Scientist: How does this 89-residue minibinder sit on its target, a DUF469 domain-containing protein from Alteromonadales?

Target: MKIEQTVKRNRRLRKKLYVGEFTIYGFEASMSFSDIDEDILDTFLDEMVDFVEARNLLISFGGGTDALNAFVCSSDRYGSASDDDRDALSTWLKTKSFIKDIDIDALVDANYAF

Starting design: MEELKKKLRELVKKAEAKGAKVEALLIDDGKVVRFPIESDEDDSDIKRFIKELKERLERPPTLKFKDSNDKELIRIAVYLIMEIRKALQ

In silico complex, binder last:
């Protein structure tokens, strides 16, 4: 109780902790691939990095030629990814014929919803 | 920067224990430049990557895990990228 009230009235502390009005949001993305090799995968991953960069987003990802998981958030220290970003990524992924399944999760707290 | 090196070392070791290979991706003049990062006693790859960050950065790097799609690793990597972003901004 008392700690929460201190955080609520202290803007600098809220900013330092990424809470309240300084909460930042990101989203998970998952996808599977059909019949691709490492060269196609590497080209696609480079394109995906370019795509998120163009939208002022950052990304971390892991996987291989069968599937990929990723987390996306804003490149701005106090910015958030948006539902428009989720829709744009989903639409872009759907242009790739080798992607079988796409799952773009709802926005979550990038720091505390783990 | 010393705390950043420690966190990166911890992430790389955790990834390697799970069978993953870590690669950092930087955009340099519109092109993706790749930095494989392996653990060793001297932190050679980590030191080289930190030097390249200081010299090249207009934006945060991407961290990639080959041979693992572990969501925990991916989220820890995002935290680290956000710490790198803080140091740059």

Colleague: Its third strand pairs with the target backbone at Gly63 and Phe61, while its third helix lies across target Ser60, Phe71 and Cys73. Every structure and effect here comes from comparing computed predictions, not from measurement. Each mutant builds on the best design so far, the template.

Scientist: Would arginine 75 to methionine, isoleucine 76 to valine and arginine 85 to proline make a stronger or weaker binder?

Colleague: Much weaker, by prediction. Binder Arg75 forms a salt bridge with target Glu28 and hydrogen bonds to the target backbone, Ile76 touches target Phe114, and Arg85 bonds to target Ser75. The mutant has no reliable placement. Lost polar contacts or a proline disrupting the helix could each contribute.

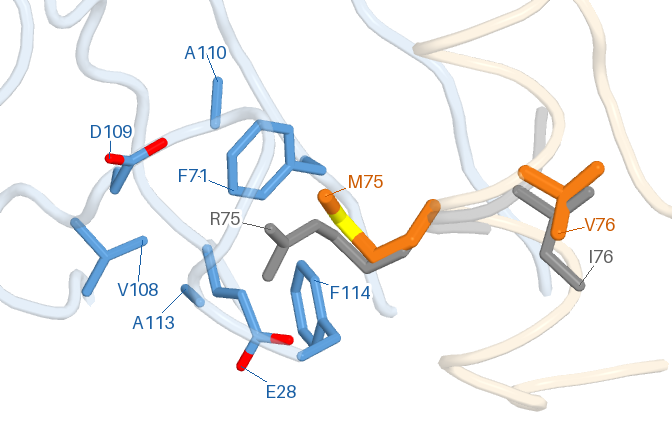
Arginine 75 to methionine and isoleucine 76 to valine near target Glu28, Phe71 and Phe114, with old side chains gray, new ones orange and target residues blue. Only one of the repeated predictions is pictured each time, with dashes for its possible hydrogen bonds; the discussion ignores those that don't recur across predictions.

Scientist: Does valine 32 to leucine with isoleucine 74 to valine help, hurt or do neither?

Colleague: It hurts predicted binding. Binder residue 32 still touches target Asp46, but the shorter Val74 loses target Gly62, Asn69 and Ala70, and the binder shifts. Isoleucine probably fills that patch better, though neither substitution is isolated.

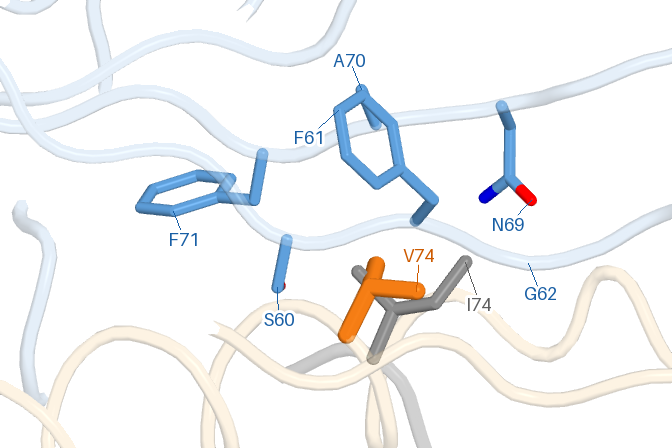
Isoleucine 74 to valine beside target Ser60, Asn69 and Phe71.

Scientist: Which way does binding move with proline 60 to tyrosine?

Colleague: Sharply downward, in the model. The proline only grazes target Leu58. Tyrosine rests against target Leu58 and Ser75, but contacts elsewhere vanish, including binder Leu63's bond to target Ser60. Proline's rigidity may position the pairing strand.

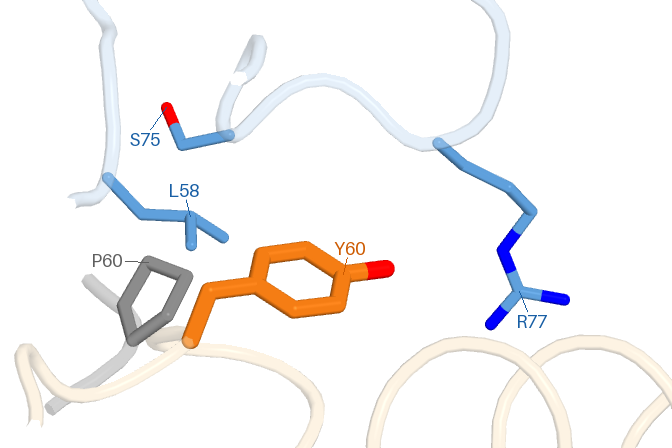
Proline 60 to tyrosine near target Leu58, Ser75 and Arg77.

Scientist: Is a mutant with leucine 63 to tyrosine, glutamate 72 to valine and alanine 77 to glycine a stronger or weaker candidate?

Colleague: Far weaker, the prediction suggests. Binder Leu63 pairs with target Phe61, Ala77 brushes target Ser60, and Glu72 has no lasting contact. No dependable complex emerges; added bulk on the strand or a glycine loosening the helix might be responsible.

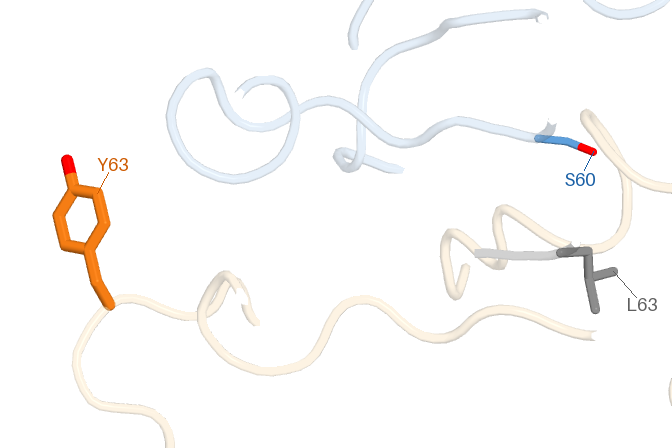
Leucine 63 to tyrosine, overlaid on the template's pose, near target Ser60.

Scientist: How would you rate asparagine 69 to methionine?

Colleague: It helps predicted binding, and this becomes the template. The binder loop keeps its backbone bond to the target's own Asn69, while methionine also reaches target Ala67 and Leu68. That longer, nonpolar side chain apparently outweighs losing binder Lys64's salt bridge to target Asp42.

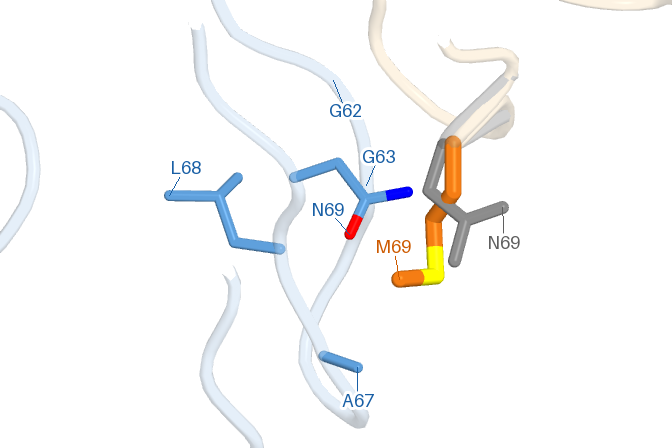
Asparagine 69 to methionine beside target Ala67, Leu68 and Asn69.

Scientist: In which direction do valine 32 to serine and phenylalanine 65 to tyrosine take binding?

Colleague: Steeply downward, as computed. Binder Ser32 trades packing for a hydrogen bond to target Asp46, and Tyr65 keeps the strand pairing, but binder Leu25, Leu63 and Asp67 lose contacts. Either new hydroxyl might disturb nonpolar packing.

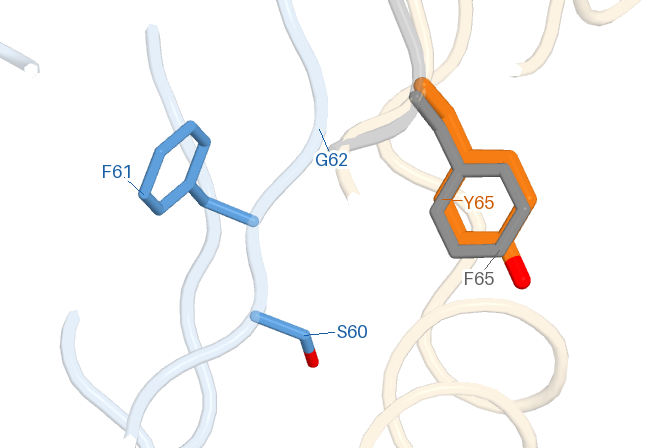
Phenylalanine 65 to tyrosine near target Ser60, Phe61 and Gly62.

Scientist: Stronger or weaker with threonine 62 to tyrosine, methionine 82 to isoleucine and lysine 86 to glutamate?

Colleague: Weaker, the model indicates. Binder Tyr62 reaches target Val49 and Glu53 but gives up threonine's bond to the backbone of target Ile59. Residue 82 moves from target Ile24 and Cys73 to Leu58 and Arg77, and Glu86 gains a salt bridge with target Arg77. The losses may outweigh the gains.

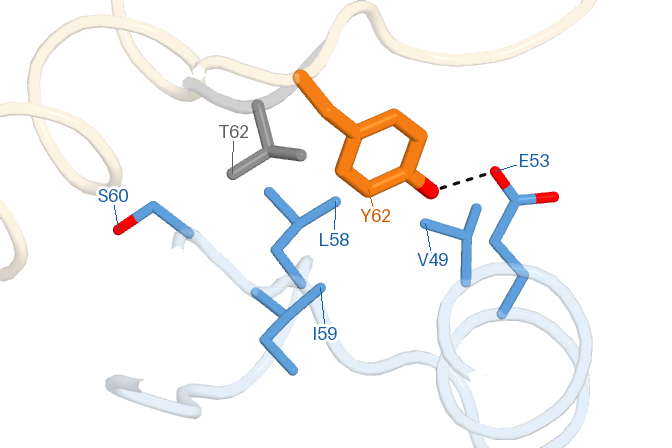
Threonine 62 to tyrosine among target Val49, Glu53, Leu58 and Ile59.

Scientist: Proline 60 to phenylalanine with lysine 71 to arginine: helpful, harmful or neutral?

Colleague: Very harmful to expected binding. Binder Lys71 pairs with target Glu28, and Pro60 skims target Leu58 and Ser75; the mutant cannot be placed with confidence. Since arginine keeps the charge, suspicion falls on another aromatic replacing the proline.

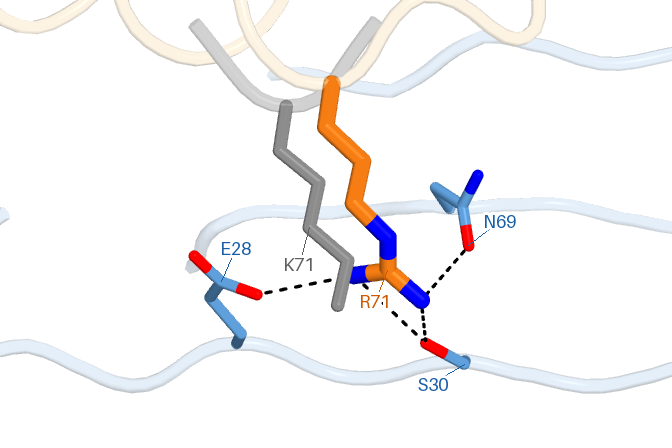
Lysine 71 to arginine near target Glu28, Ser30 and Asn69.

Scientist: Where does binding go with valine 32 to histidine, methionine 69 to valine and arginine 75 to leucine?

Colleague: Far downward, by prediction, with no trustworthy arrangement. Binder Val32's contact with target Asp46 and Met69's loop packing are both at risk, and leucine cannot reproduce Arg75's salt bridge to target Glu28. Their shares can't be separated.

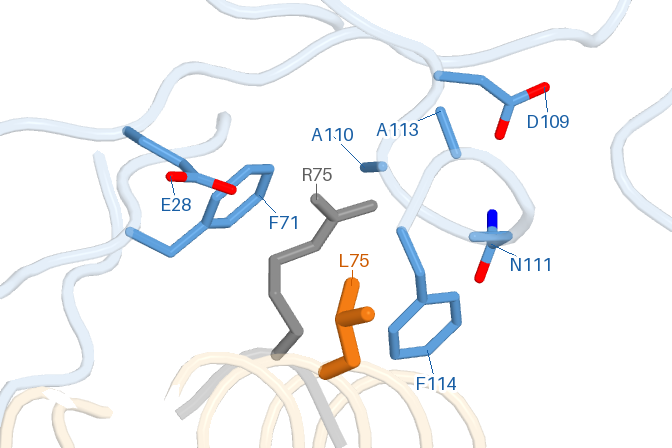
Arginine 75 to leucine, overlaid on the template's pose, near target Glu28, Phe71 and Phe114.

Scientist: Would aspartate 67 to glycine bind more strongly or more weakly?

Colleague: Much more weakly, in the model. The backbone bond to target Gly63 survives, and binder Leu25 loses target Phe61. That hardly explains so large a drop; perhaps glycine makes the loop too flexible.

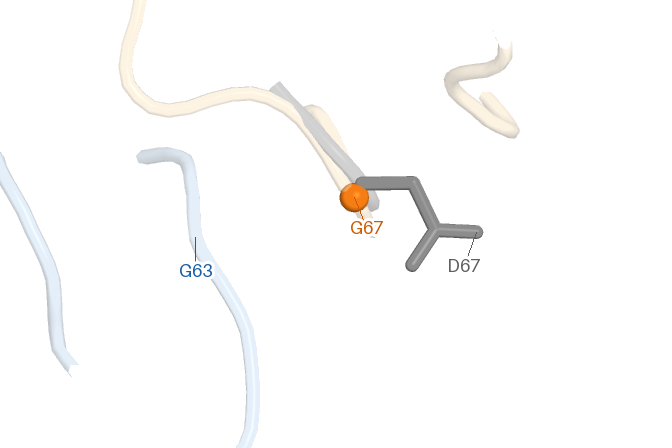
Aspartate 67 to glycine beside target Gly63.

Scientist: How do leucine 63 to threonine, isoleucine 74 to glutamine and valine 78 to arginine rate?

Colleague: They hurt predicted binding badly. Binder Leu63 belongs to the pairing strand, while Ile74 and Val78 cover target Ser60 and Phe71. The mutant finds no convincing fit, plausibly because polar and charged groups suit that largely nonpolar patch poorly.

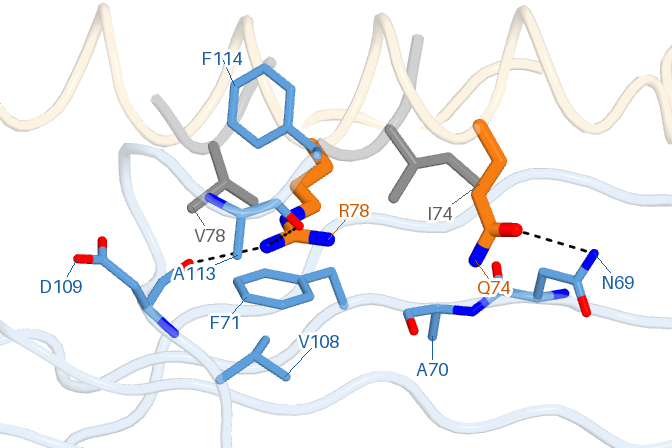
Valine 78 to arginine and isoleucine 74 to glutamine near target Asn69, Phe71 and Phe114.

Scientist: Does threonine 62 to valine move binding up or down?

Colleague: Down by a lot, as computed. Valine is about threonine's size but lacks the hydroxyl that bonds to the backbone of target Ile59. The binder's position becomes uncertain, suggesting that this bond helps anchor the strand.

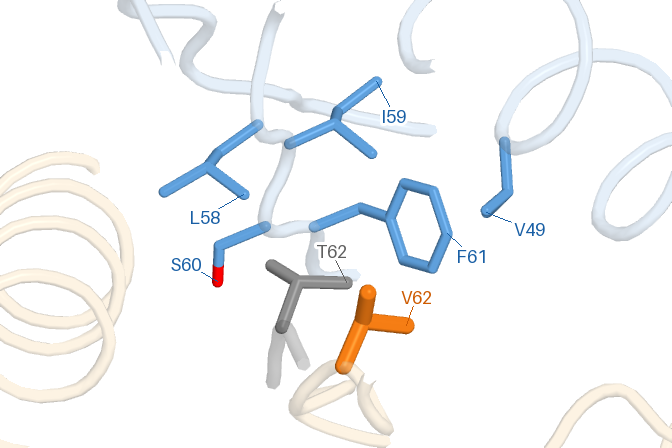
Threonine 62 to valine near target Leu58, Ile59 and Phe61.

Scientist: Is tyrosine 79 to leucine with lysine 86 to glutamate a stronger or weaker candidate?

Colleague: Stronger, by prediction, and both enter the template. Binder Leu79 keeps target Asn111 and adds Ala110. Residue 86 leaves target Tyr18 for a salt bridge with target Arg77, a sensible charge match. Glu86 also appears in an earlier losing mutant, so its own contribution is unsettled.

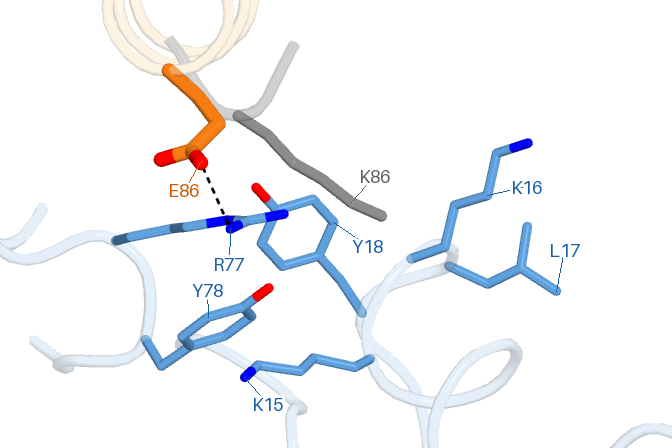
Lysine 86 to glutamate near target Tyr18 and Arg77.

Scientist: Does arginine 85 to alanine help or hurt?

Colleague: It hurts modelled binding. Arginine hydrogen-bonds to both the backbone and side chain of target Ser75. Alanine makes no stable contact, so losing those bonds is the likely cost.

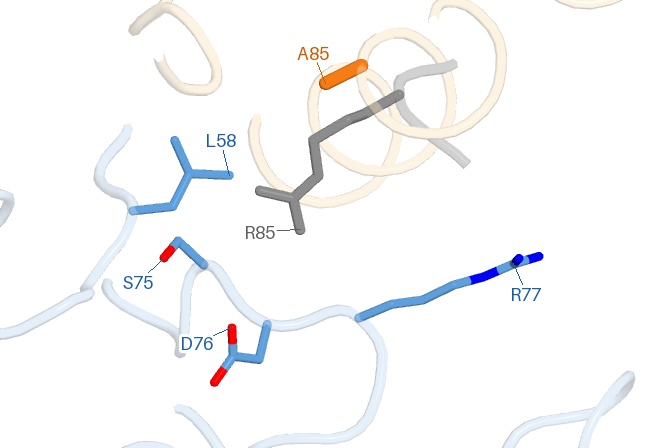
Arginine 85 to alanine near target Leu58, Ser75 and Asp76.

Scientist: What direction do you expect for isoleucine 27 to arginine, lysine 64 to leucine and valine 78 to alanine?

Colleague: Upward: predicted binding improves, and all three are carried forward. Binder Ile27 scarcely reaches the target's acidic helix, whereas Arg27 forms salt bridges with its Asp46 and Asp50. Leu64 gives up lysine's bridge to target Asp42 and lies against target Phe61 and Gly62. Ala78 trades valine's packing for contact with target Phe71 and a backbone bond to target Ser60. Charge matching and a closer fit could both contribute.

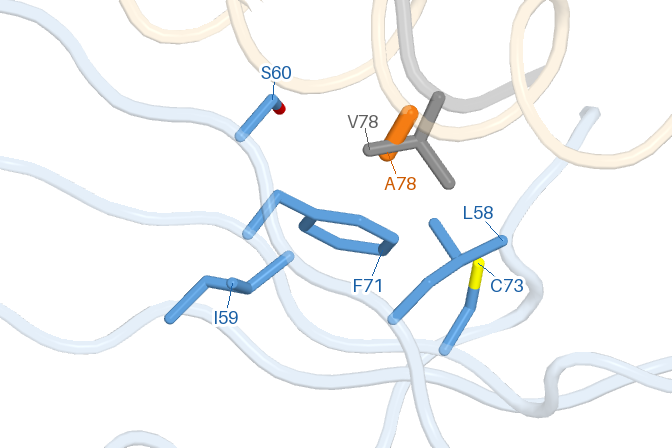
Valine 78 to alanine near target Ser60, Phe71 and Cys73.

Scientist: Would leucine 63 to tyrosine alone be stronger or weaker?

Colleague: Much weaker, the model suggests. Backbone pairing with target Phe61 persists, but binder Arg27 loses its packing against target Asp46 and Val49 and a hydrogen bond. The larger ring may act indirectly, by altering how the binder sits.

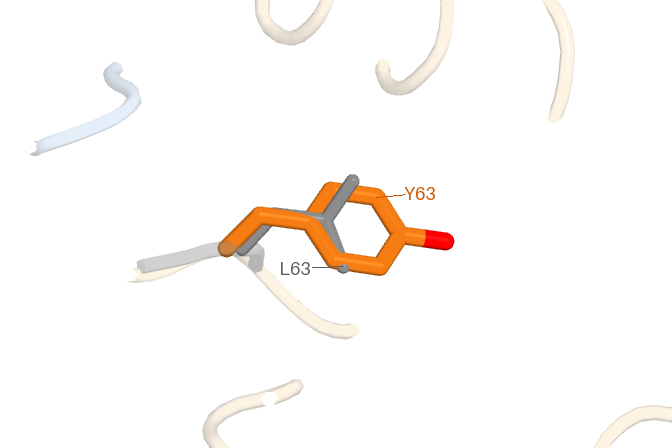
Leucine 63 to tyrosine, with no target residue close enough to draw.

Scientist: Which design comes out best overall?

Colleague: The one carrying Arg27, Leu64, Met69, Ala78, Leu79 and Glu86. It is predicted to bind far better than the start, with a confidently modelled interface.

Final design: MEELKKKLRELVKKAEAKGAKVEALLRDDGKVVRFPIESDEDDSDIKRFIKELKERLERPPTLLFKDSMDKELIRIAALLIMEIREALQ

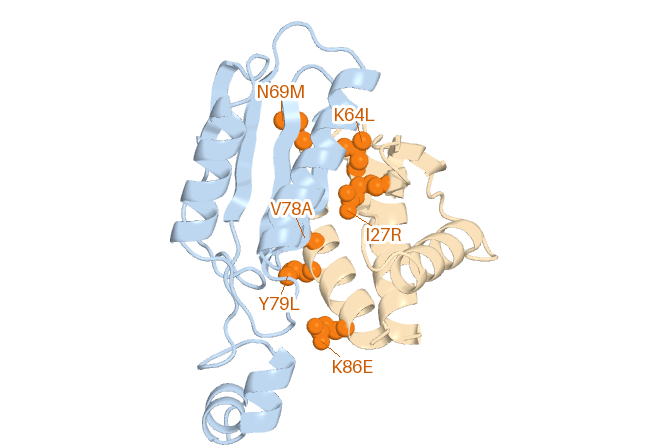
The whole final complex, with the target pale blue, the binder pale orange and side chains that differ from the start as orange spheres.

Scientist: So what does this target want from a binder?

Colleague: The predictions favor a strand paired along target Ile59 to Gly63, with threonine's hydroxyl at binder position 62, leucine at 63, and Pro60 and Asp67 in the flanking loops. They favor nonpolar packing from binder Met69 and Ile74, and Arg85's long, polar side chain. On evidence from combined substitutions only, they also favor nonpolar binder residues at 64, 78 and 79, Arg75 near target Ala110, Arg27 facing the acidic helix, and Glu86 near target Arg77, although that salt bridge is absent from the final model. They disfavor aromatics at binder positions 60 and 63, valine at 62, glycine at 67 and, probably, polar or charged groups at 74 and 78.